# A nanobody against a putative pre-16S rRNA nuclease

The target is a putative pre-16S rRNA nuclease from a Phycisphaerae bacterium, possibly a single domain of it. All structures and binding changes here are computed, with a model judging predicted interfaces, and none is measured.

Target sequence: MPRIIAIDYGTKRIGLAVGDAALRIAMPWDVLDARNDPAADAQTVWDHLRRSGDPVETLVVGLPLNMDGTEGPQAQLVRTFGQALAELSSRPVEYVDERLSSFHAEQKFRPPGKSRNQKSRKPNRPLDAVAAAVILDAYFRQE

Starting nanobody: QVQLQESGGGLVQAGGSLRLSCAASGNTRSLIVMGWYRQAPGKEREFVAAISSGGYTNYADSVKGRFTISRDNAKNTVYLQMNSLKPEDTAVYYCASIFTDYWGQGTQVTVSS

Backbone model:
């Protein structure tokens, strides 16, 4: 079965989730380090996806819009990343509005082995993969 | 290309515990999400638990707090620790690669009252 991959792109970290629309399952997968270079980061993501060996049907990227629905600097950075990824993969890249999805869906995913220690540290890598899974849940809800 | 083999099933009294194992062999790079399903006689196969290669887990509501899924990526093995077992947990348990079409043959778990 071809996979749908969701991506929470940031300049420091990239969260990944994997899913299948027929099964309506979205799972946090992994977090990659970013280099604050959208083209290089797209290559990093694509290399990681190719190593898994299974075909990718669609790539879904979270789009961090302003509260008024306009695009700020972070949204433009995400689009640069997504364009590079579309070129590298030759697969559809679709964008999902991040503004409304993360709060309720985060409760159904558990990050690996770090639940209590997260309070004493800055937000960390496990939450980025959860954010990607929330994006994927939102994508499945659009159809 | 991938073979999955379950072990650890058996007969146990209600309130007891069992640990299932699933060993994967072959081209295991594609095993991003592994999990367990179960099927009781006359019922549809149902999801039990899943774990990603990064350690993220998901559980069916009926098993939360009683079952724990874990994974050893170096051994390509997934475990299901089943505690506080109930007669309703009686089923054949199948290991699966969730986003690919690889399944084990199943292992019987029987919980007697």
């Amino acid at each position: 079965m071809p996979r749908i991959i969701a991506i929470d792109y940031g300049t420091k970290r990239i969260g990944l989730a994997v899913g299948d629309a027929a099964l309506r399952i979205a799972m946090p997968w992994d977090v990659l380090d970013a280099r604050n270079d959208p083209a290089a980061d797209a290559q990093t993501v694509w290399d990681h996806l190719r190593r898994s060996g299974d075909p990718v049907e669609t790539l879904v990227v979270g789009l961090p819009l302003n509260m008024d629905g306009t695009e700020g600097p972070q949204a433009q950075l995400v689009r640069t990343f997504g364009q590079a990824l579309a070129e590298l993969s030759s697969r559809p890249v679709e964008y999902v509005d991040e503004r409304l999805s993360s709060f309720h869906a985060e409760q159904k995913f558990r990050p690996p082995g770090k639940s209590r220690n997260q309070k004493s540290r800055k937000p960390n890598r496990p939450l980025d993969a959860v954010a990607a899974a929330v994006i994927l849940d939102a994508y499945f809800r659009q159809e | 290309q991938v073979q999955l083999q379950e072990s650890g099933g058996g007969l146990v009294q209600a309130g007891g515990s069992l640990r299932l194992s699933c060993a994967a062999s072959g081209n295991t790079r594609s095993l991003i999400v592994m999990g367990w399903y179960r099927q009781a006689p006359g019922k549809e196969r149902e999801f039990v638990a899943a774990i990603s290669s990064g350690g993220y887990t998901n559980y069916a509501d009926s098993v939360k707090g009683r079952f724990t899924i874990s994974r050893d990526n170096a051994k390509n093995t997934v475990y299901l620790q089943m505690n506080s077992l109930k007669p309703e947990d009686t089923a054949v348990y199948y290991c699966a690669s969730i986003f690919t079409d690889y399944w084990g043959q199943g292992t019987q778990v029987t919980v007697s009252s």

Numbering runs sequentially along each chain rather than by an antibody scheme. Changes are always in the binder, and each mutant is built on and compared with the current lead.

The starting design sits on the target's strands. Binder Val33, Ala50 and Asn58 gather around target Met27, while binder Phe99 in CDR3 covers target Val18, Gly19, Asp20, Ile25 and Met27. In CDR2, binder Ser52 hydrogen-bonds to the backbone of target Pro28, and binder Tyr56 lies against target Pro28, Trp29, Pro126 and Ala129.

## The CDRs over the target's strands

Once Ser53Pro + Ile98Leu is in the sequence, predicted affinity is about the same. Proline gives up a hydrogen bond to target Trp29, and leucine loses a faint touch on target Leu23 and Ile25. Neither contact seems essential, and the starting design remains the current lead.

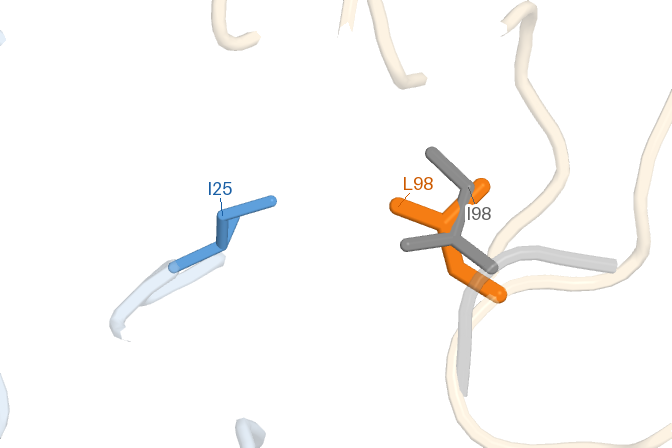
Ile98Leu beside target Ile25, with the old side chain gray, the new one orange and target residues blue. The close-ups each come from a single predicted structure, whose polar contacts are dashed; the description keeps to bonds found in a majority of the models.

Our calculations indicate that Tyr56Phe is roughly neutral toward complex formation. The ring keeps its packing but loses the hydrogen bond to the backbone of target Pro126, suggesting that the hydroxyl adds little. The change is not kept.

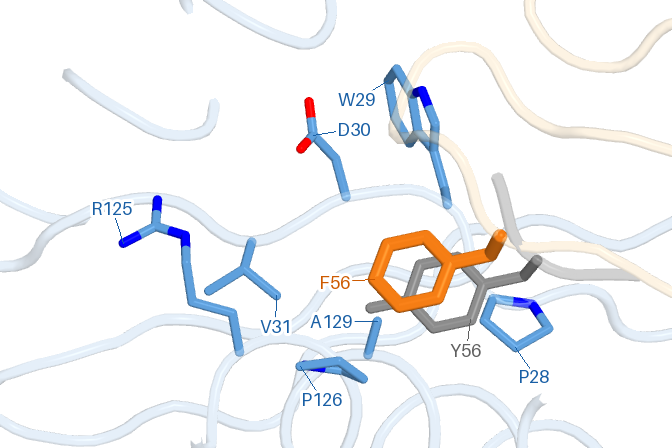
Tyr56Phe with target Pro28, Trp29, Pro126 and Ala129.

In our computational screen, Ile32Thr + Phe99Thr is predicted to leave binding about unchanged. The smaller Thr32 keeps target Trp29 but loses target Ser52, and Thr99 reaches only target Val18. The contacts do not explain why so much lost packing is tolerated. The lead stands.

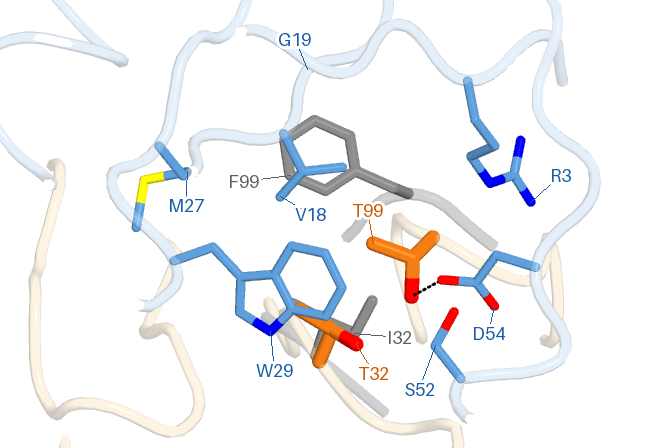
Ile32Thr + Phe99Thr with target Val18, Met27, Trp29 and Ser52.

With Tyr56Asp + Phe99Met in place, predicted affinity is far lower, and the model finds no reliable docking. Both aromatic rings go, and a charge arrives beside nonpolar target Pro28 and Ala129. Either change could be responsible, and both are dropped.

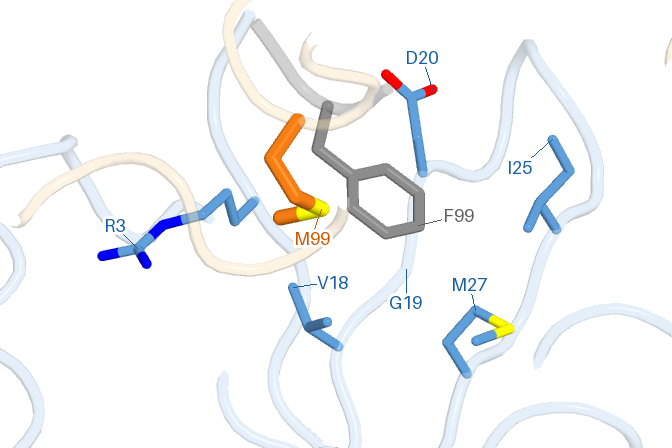
Phe99Met, laid onto the earlier design's pose, near target Val18, Ile25 and Met27.

Our calculations indicate that Ser52Arg + Tyr56Gln strongly disfavors complex formation, again leaving the placement uncertain. Arginine may be too long for serine's spot against the backbone of target Pro28, and glutamine lacks tyrosine's flat packing face. Neither is kept.

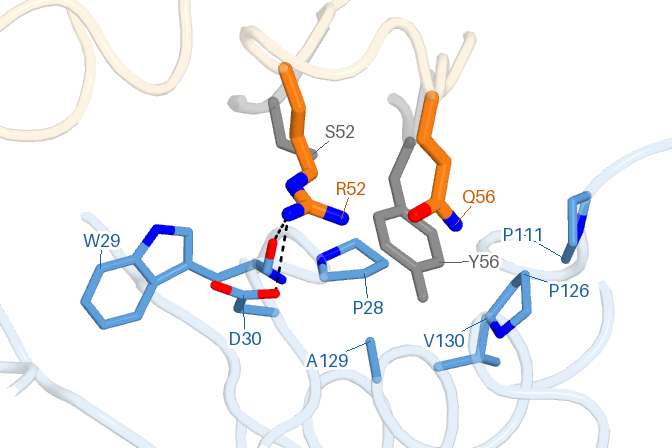
Ser52Arg + Tyr56Gln near target Pro28, Trp29 and Pro126.

## CDR1 and the neighboring CDR2 turn

In our screen, Ile32Arg + Val33Ala is predicted to strengthen binding. Arg32 trades packing on target Trp29 and Ser52 for a salt bridge with target Asp54 and a hydrogen bond to the backbone of target Ser52, despite the like charge of target Arg3 nearby. Ala33 eases off target Met27.

Elsewhere, binder Asn58 gains a hydrogen bond to the backbone of target Ala26 and packs against target Phe109, while binder Tyr59 pairs backbones with target Lys108. The salt bridge is a plausible contributor, though neither change is tested alone. This mutant becomes the current lead.

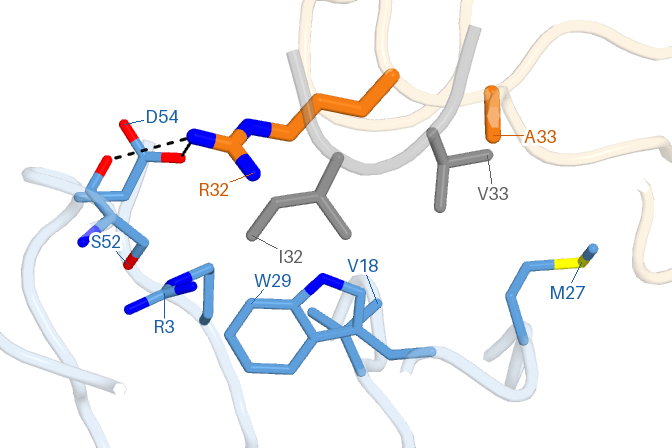
Ile32Arg + Val33Ala with target Arg3, Met27, Ser52 and Asp54.

Once Ser53Pro alone is added, predicted affinity is higher. Neither serine nor proline holds a lasting target contact here, so contacts do not explain the gain. Proline may stiffen the turn, now with no hydrogen bond to sacrifice, unlike in its earlier neutral pairing. It joins the lead.

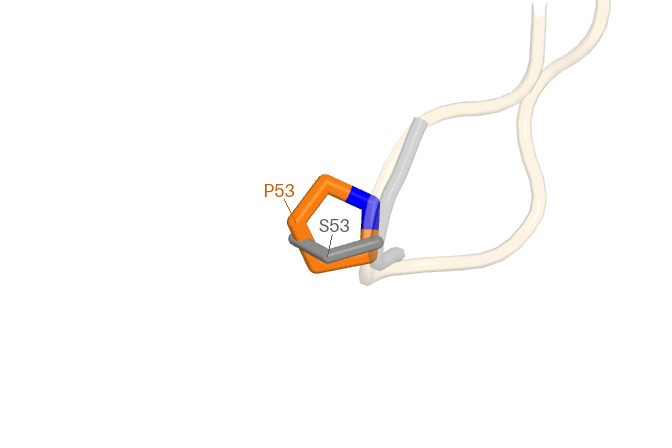
Ser53Pro, with no target residue close enough to be drawn.

## CDR2 and its surroundings

Our calculations indicate that Ala33Val + Tyr56Gly strongly disfavors complex formation, with no dependable pose. Valine restores the original bulk near target Met27. Glycine removes a ring that in the current lead nestles among target Pro28, Pro111, Pro112, Pro126, Ala129 and Val130. The pair is discarded.

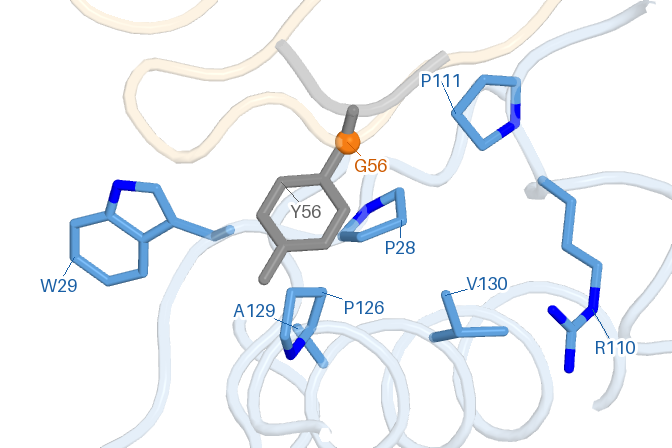
Tyr56Gly near target Pro28, Pro111, Pro126 and Val130.

In our screen, Tyr56Met + Asn58Leu is predicted to weaken binding greatly, and the docking is unresolved. Methionine may fit the target's prolines less well than a ring does, and leucine cannot make asparagine's side-chain hydrogen bond to target Ala26. The lead is unchanged.

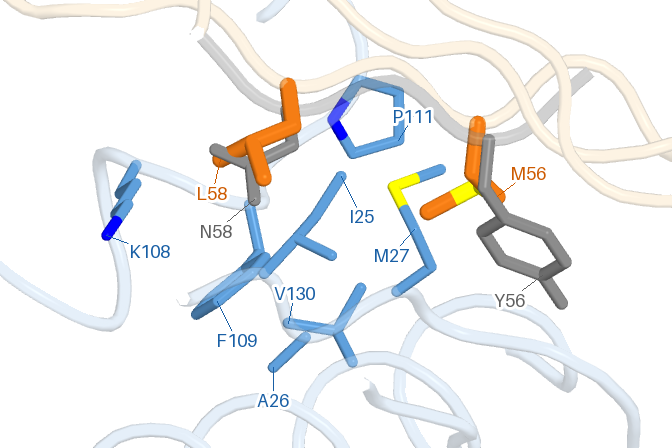
Tyr56Met + Asn58Leu near target Ala26, Met27, Phe109 and Pro111.

With Tyr59Leu + Ile98Glu in the sequence, predicted affinity is lower. Leu59 loses the backbone pairing with target Lys108. Glu98 only grazes target Val18 and brings a negative charge into the neighborhood of target Asp20. New contacts elsewhere, with target Leu23 and Gln107, apparently do not compensate, and the mutant is set aside.

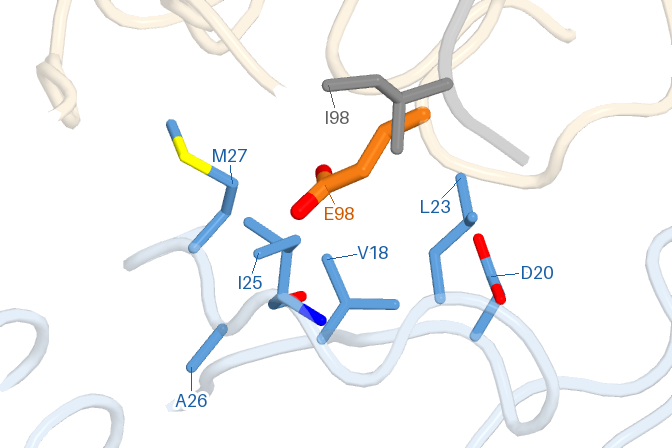
Ile98Glu near target Val18, Asp20 and Ile25.

Our calculations indicate that Tyr56Gly alone strongly disfavors complex formation, and no trustworthy pose emerges. This isolates the position: the current lead appears to depend on a side chain filling the target's proline-rich patch. Tyrosine stays.

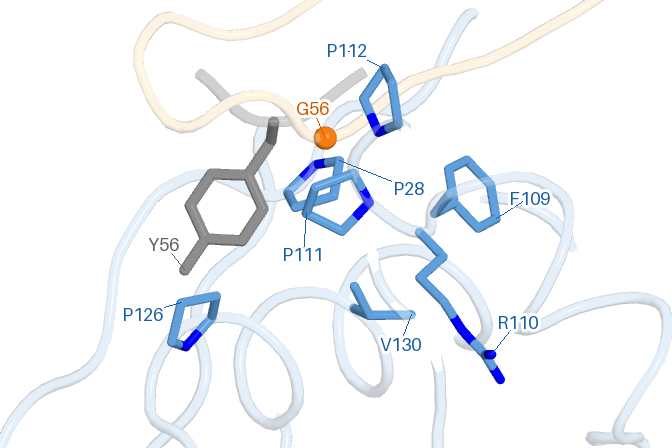
Tyr56Gly with target Pro28, Pro111, Pro112 and Pro126.

In our screen, Thr57Asp + Asn58Ile is predicted to weaken binding greatly. Asp57 rests on target Pro112 instead of pairing backbones with target Arg110. Ile58 keeps target Met27 but loses Phe109 and the hydrogen bond to Ala26. Binder Tyr59 also releases target Lys108, so this edge seems to come unzipped. Neither change is kept.

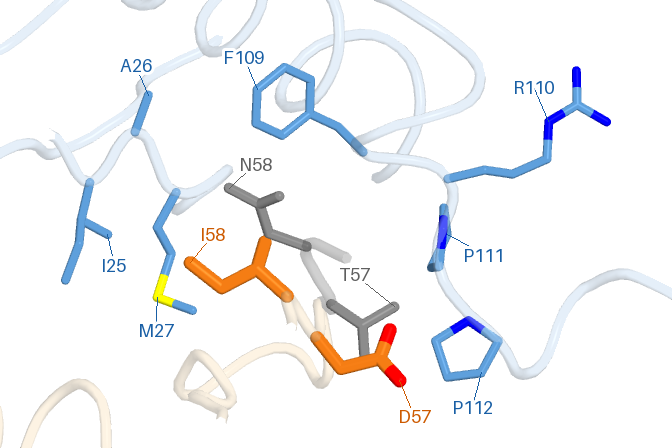
Thr57Asp + Asn58Ile with target Ala26, Met27, Arg110 and Pro112.

Once Gly55Lys + Tyr56Phe is introduced, predicted affinity is far lower, with no clear binding mode. Gly55 sits lightly against target Arg110, Pro111 and Pro112, where lysine could add crowding and charge repulsion. Tyr56Phe was neutral earlier, which casts suspicion on lysine, although that was a different background. The lead holds.

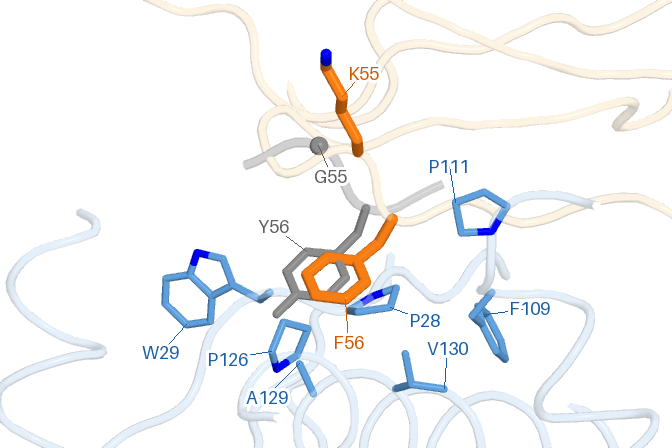
Gly55Lys + Tyr56Phe near target Pro28, Pro111 and Pro126.

Our calculations indicate that Arg29Phe + Tyr56Gly strongly favors complex formation. The pose shifts, and Gly56 only brushes target Met27 and Pro28. Binder Leu31 now packs against target Arg51 and Ser52, and framework Tyr37 against target Leu23. Binder Thr57 lets go of target Arg110, and binder Asn58 leaves target Met27 and Phe109.

Tyr56Gly alone fared far worse on this same lead, so Arg29Phe makes the difference in this pairing. Yet position 29 has no persistent target contact before or after. Phenylalanine may reshape CDR1, allowing a pose that no longer needs Tyr56. Both changes enter the lead.

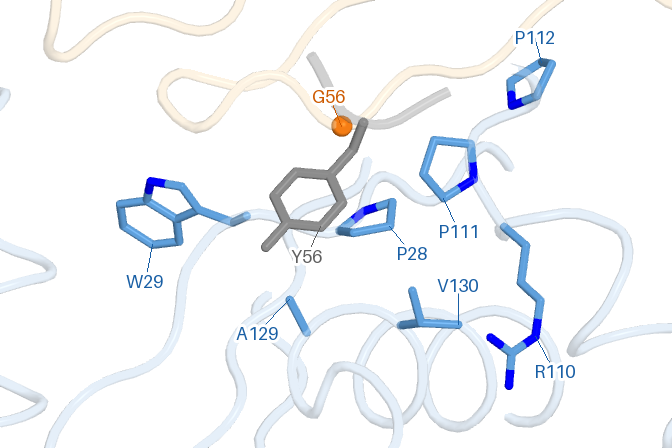
Tyr56Gly near target Pro28, Trp29, Pro111 and Pro112.

## Against target Pro28 and Trp29

In our screen, Gly54Ile + Gly56Met is predicted to weaken binding greatly. Where the glycines made only glancing contact, Ile54 packs against target Trp29 and Asp30, and Met56 against target Pro28, Pro111 and Pro126. The pose moves, however: binder Leu31 and Arg32 lose target Ser52, and binder Phe47 loses target Leu23. The added bulk seems to displace more useful contacts, and the glycines stay.

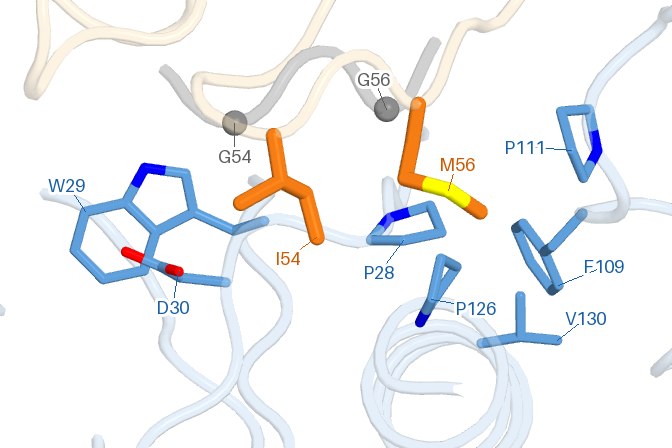
Gly54Ile + Gly56Met with target Pro28, Trp29, Asp30 and Pro111.

With Ser52Tyr + Phe99Thr in place, predicted affinity is far lower. The binder docks differently. Tyr52 spreads over target Pro28 through Val31 without serine's hydrogen bond, and Thr99 leaves the patch around target Val18 for Pro28 and Phe109. Tyrosine may be too large for the previous fit, though the two effects cannot be separated. Both are dropped.

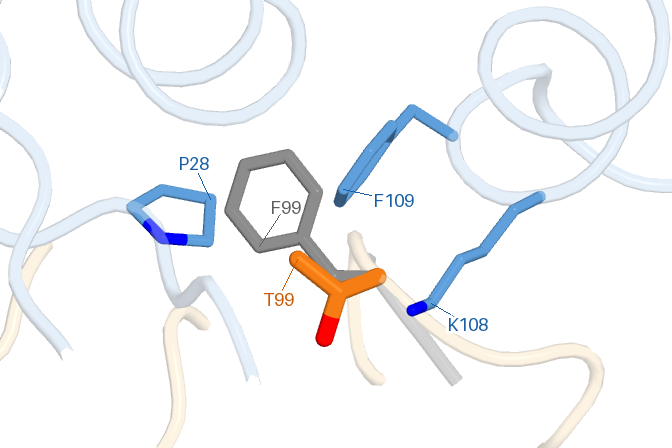
Phe99Thr, with the old binder laid onto the new pose, near target Pro28, Lys108 and Phe109.

Our calculations indicate that Ser52Asn strongly disfavors complex formation. Asparagine keeps the packing on target Met27 and Trp29 and the hydrogen bond to target Pro28, but binder Pro53 loses target Trp29. That explains little of so large a drop, though it hints at a tight space. Serine stays.

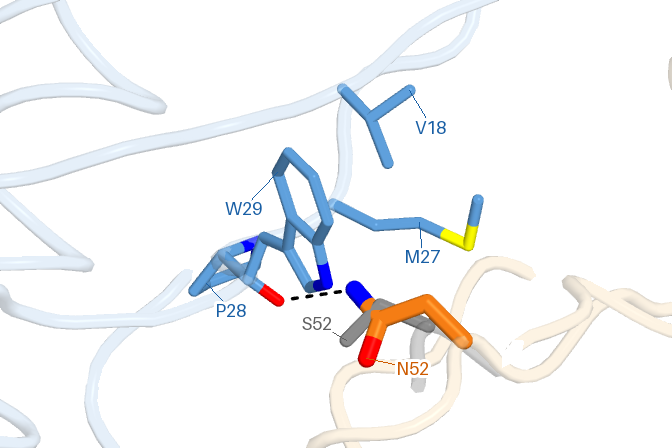
Ser52Asn with target Met27, Pro28 and Trp29.

## What the predictions favor

The best design carries Arg29Phe + Ile32Arg + Val33Ala + Ser53Pro + Tyr56Gly. It is predicted to bind far better than the start, with a confidently modelled interface.

Final nanobody: QVQLQESGGGLVQAGGSLRLSCAASGNTFSLRAMGWYRQAPGKEREFVAAISPGGGTNYADSVKGRFTISRDNAKNTVYLQMNSLKPEDTAVYYCASIFTDYWGQGTQVTVSS

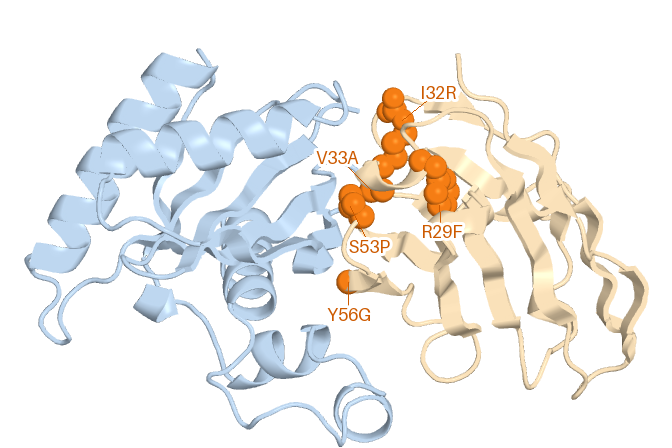
The whole final complex, with the target pale blue, the binder pale orange and side chains that differ from the start as orange spheres.

The predictions favor a close fit over target Met27, Pro28 and Trp29, made by binder Ala50, Ser52 and Pro53. Position 52 appears to need a small hydrogen-bonding side chain, since every mutant enlarging it fares far worse. Binder Asn58 supplies another hydrogen bond, to the backbone of target Ala26, and both mutants making it hydrophobic lose heavily, though each carries a second change.

Around this core, the favored design places binder Arg32 against target Asp54 and Ser52, with binder Leu31 packing on target Arg51 and Ser52. Framework Tyr37 and Phe47 give target Leu23 aromatic cover. Binder Phe99 spans the patch around target Val18, although it is not shown to be indispensable.

Position 56 depends on context: the earlier pose favors an aromatic ring, while glycine succeeds only alongside binder Phe29. In that shifted pose, the predictions favor keeping binder positions 52, 54 and 56 small, and avoiding bulk that gains local packing at the expense of the CDR1 and framework contacts.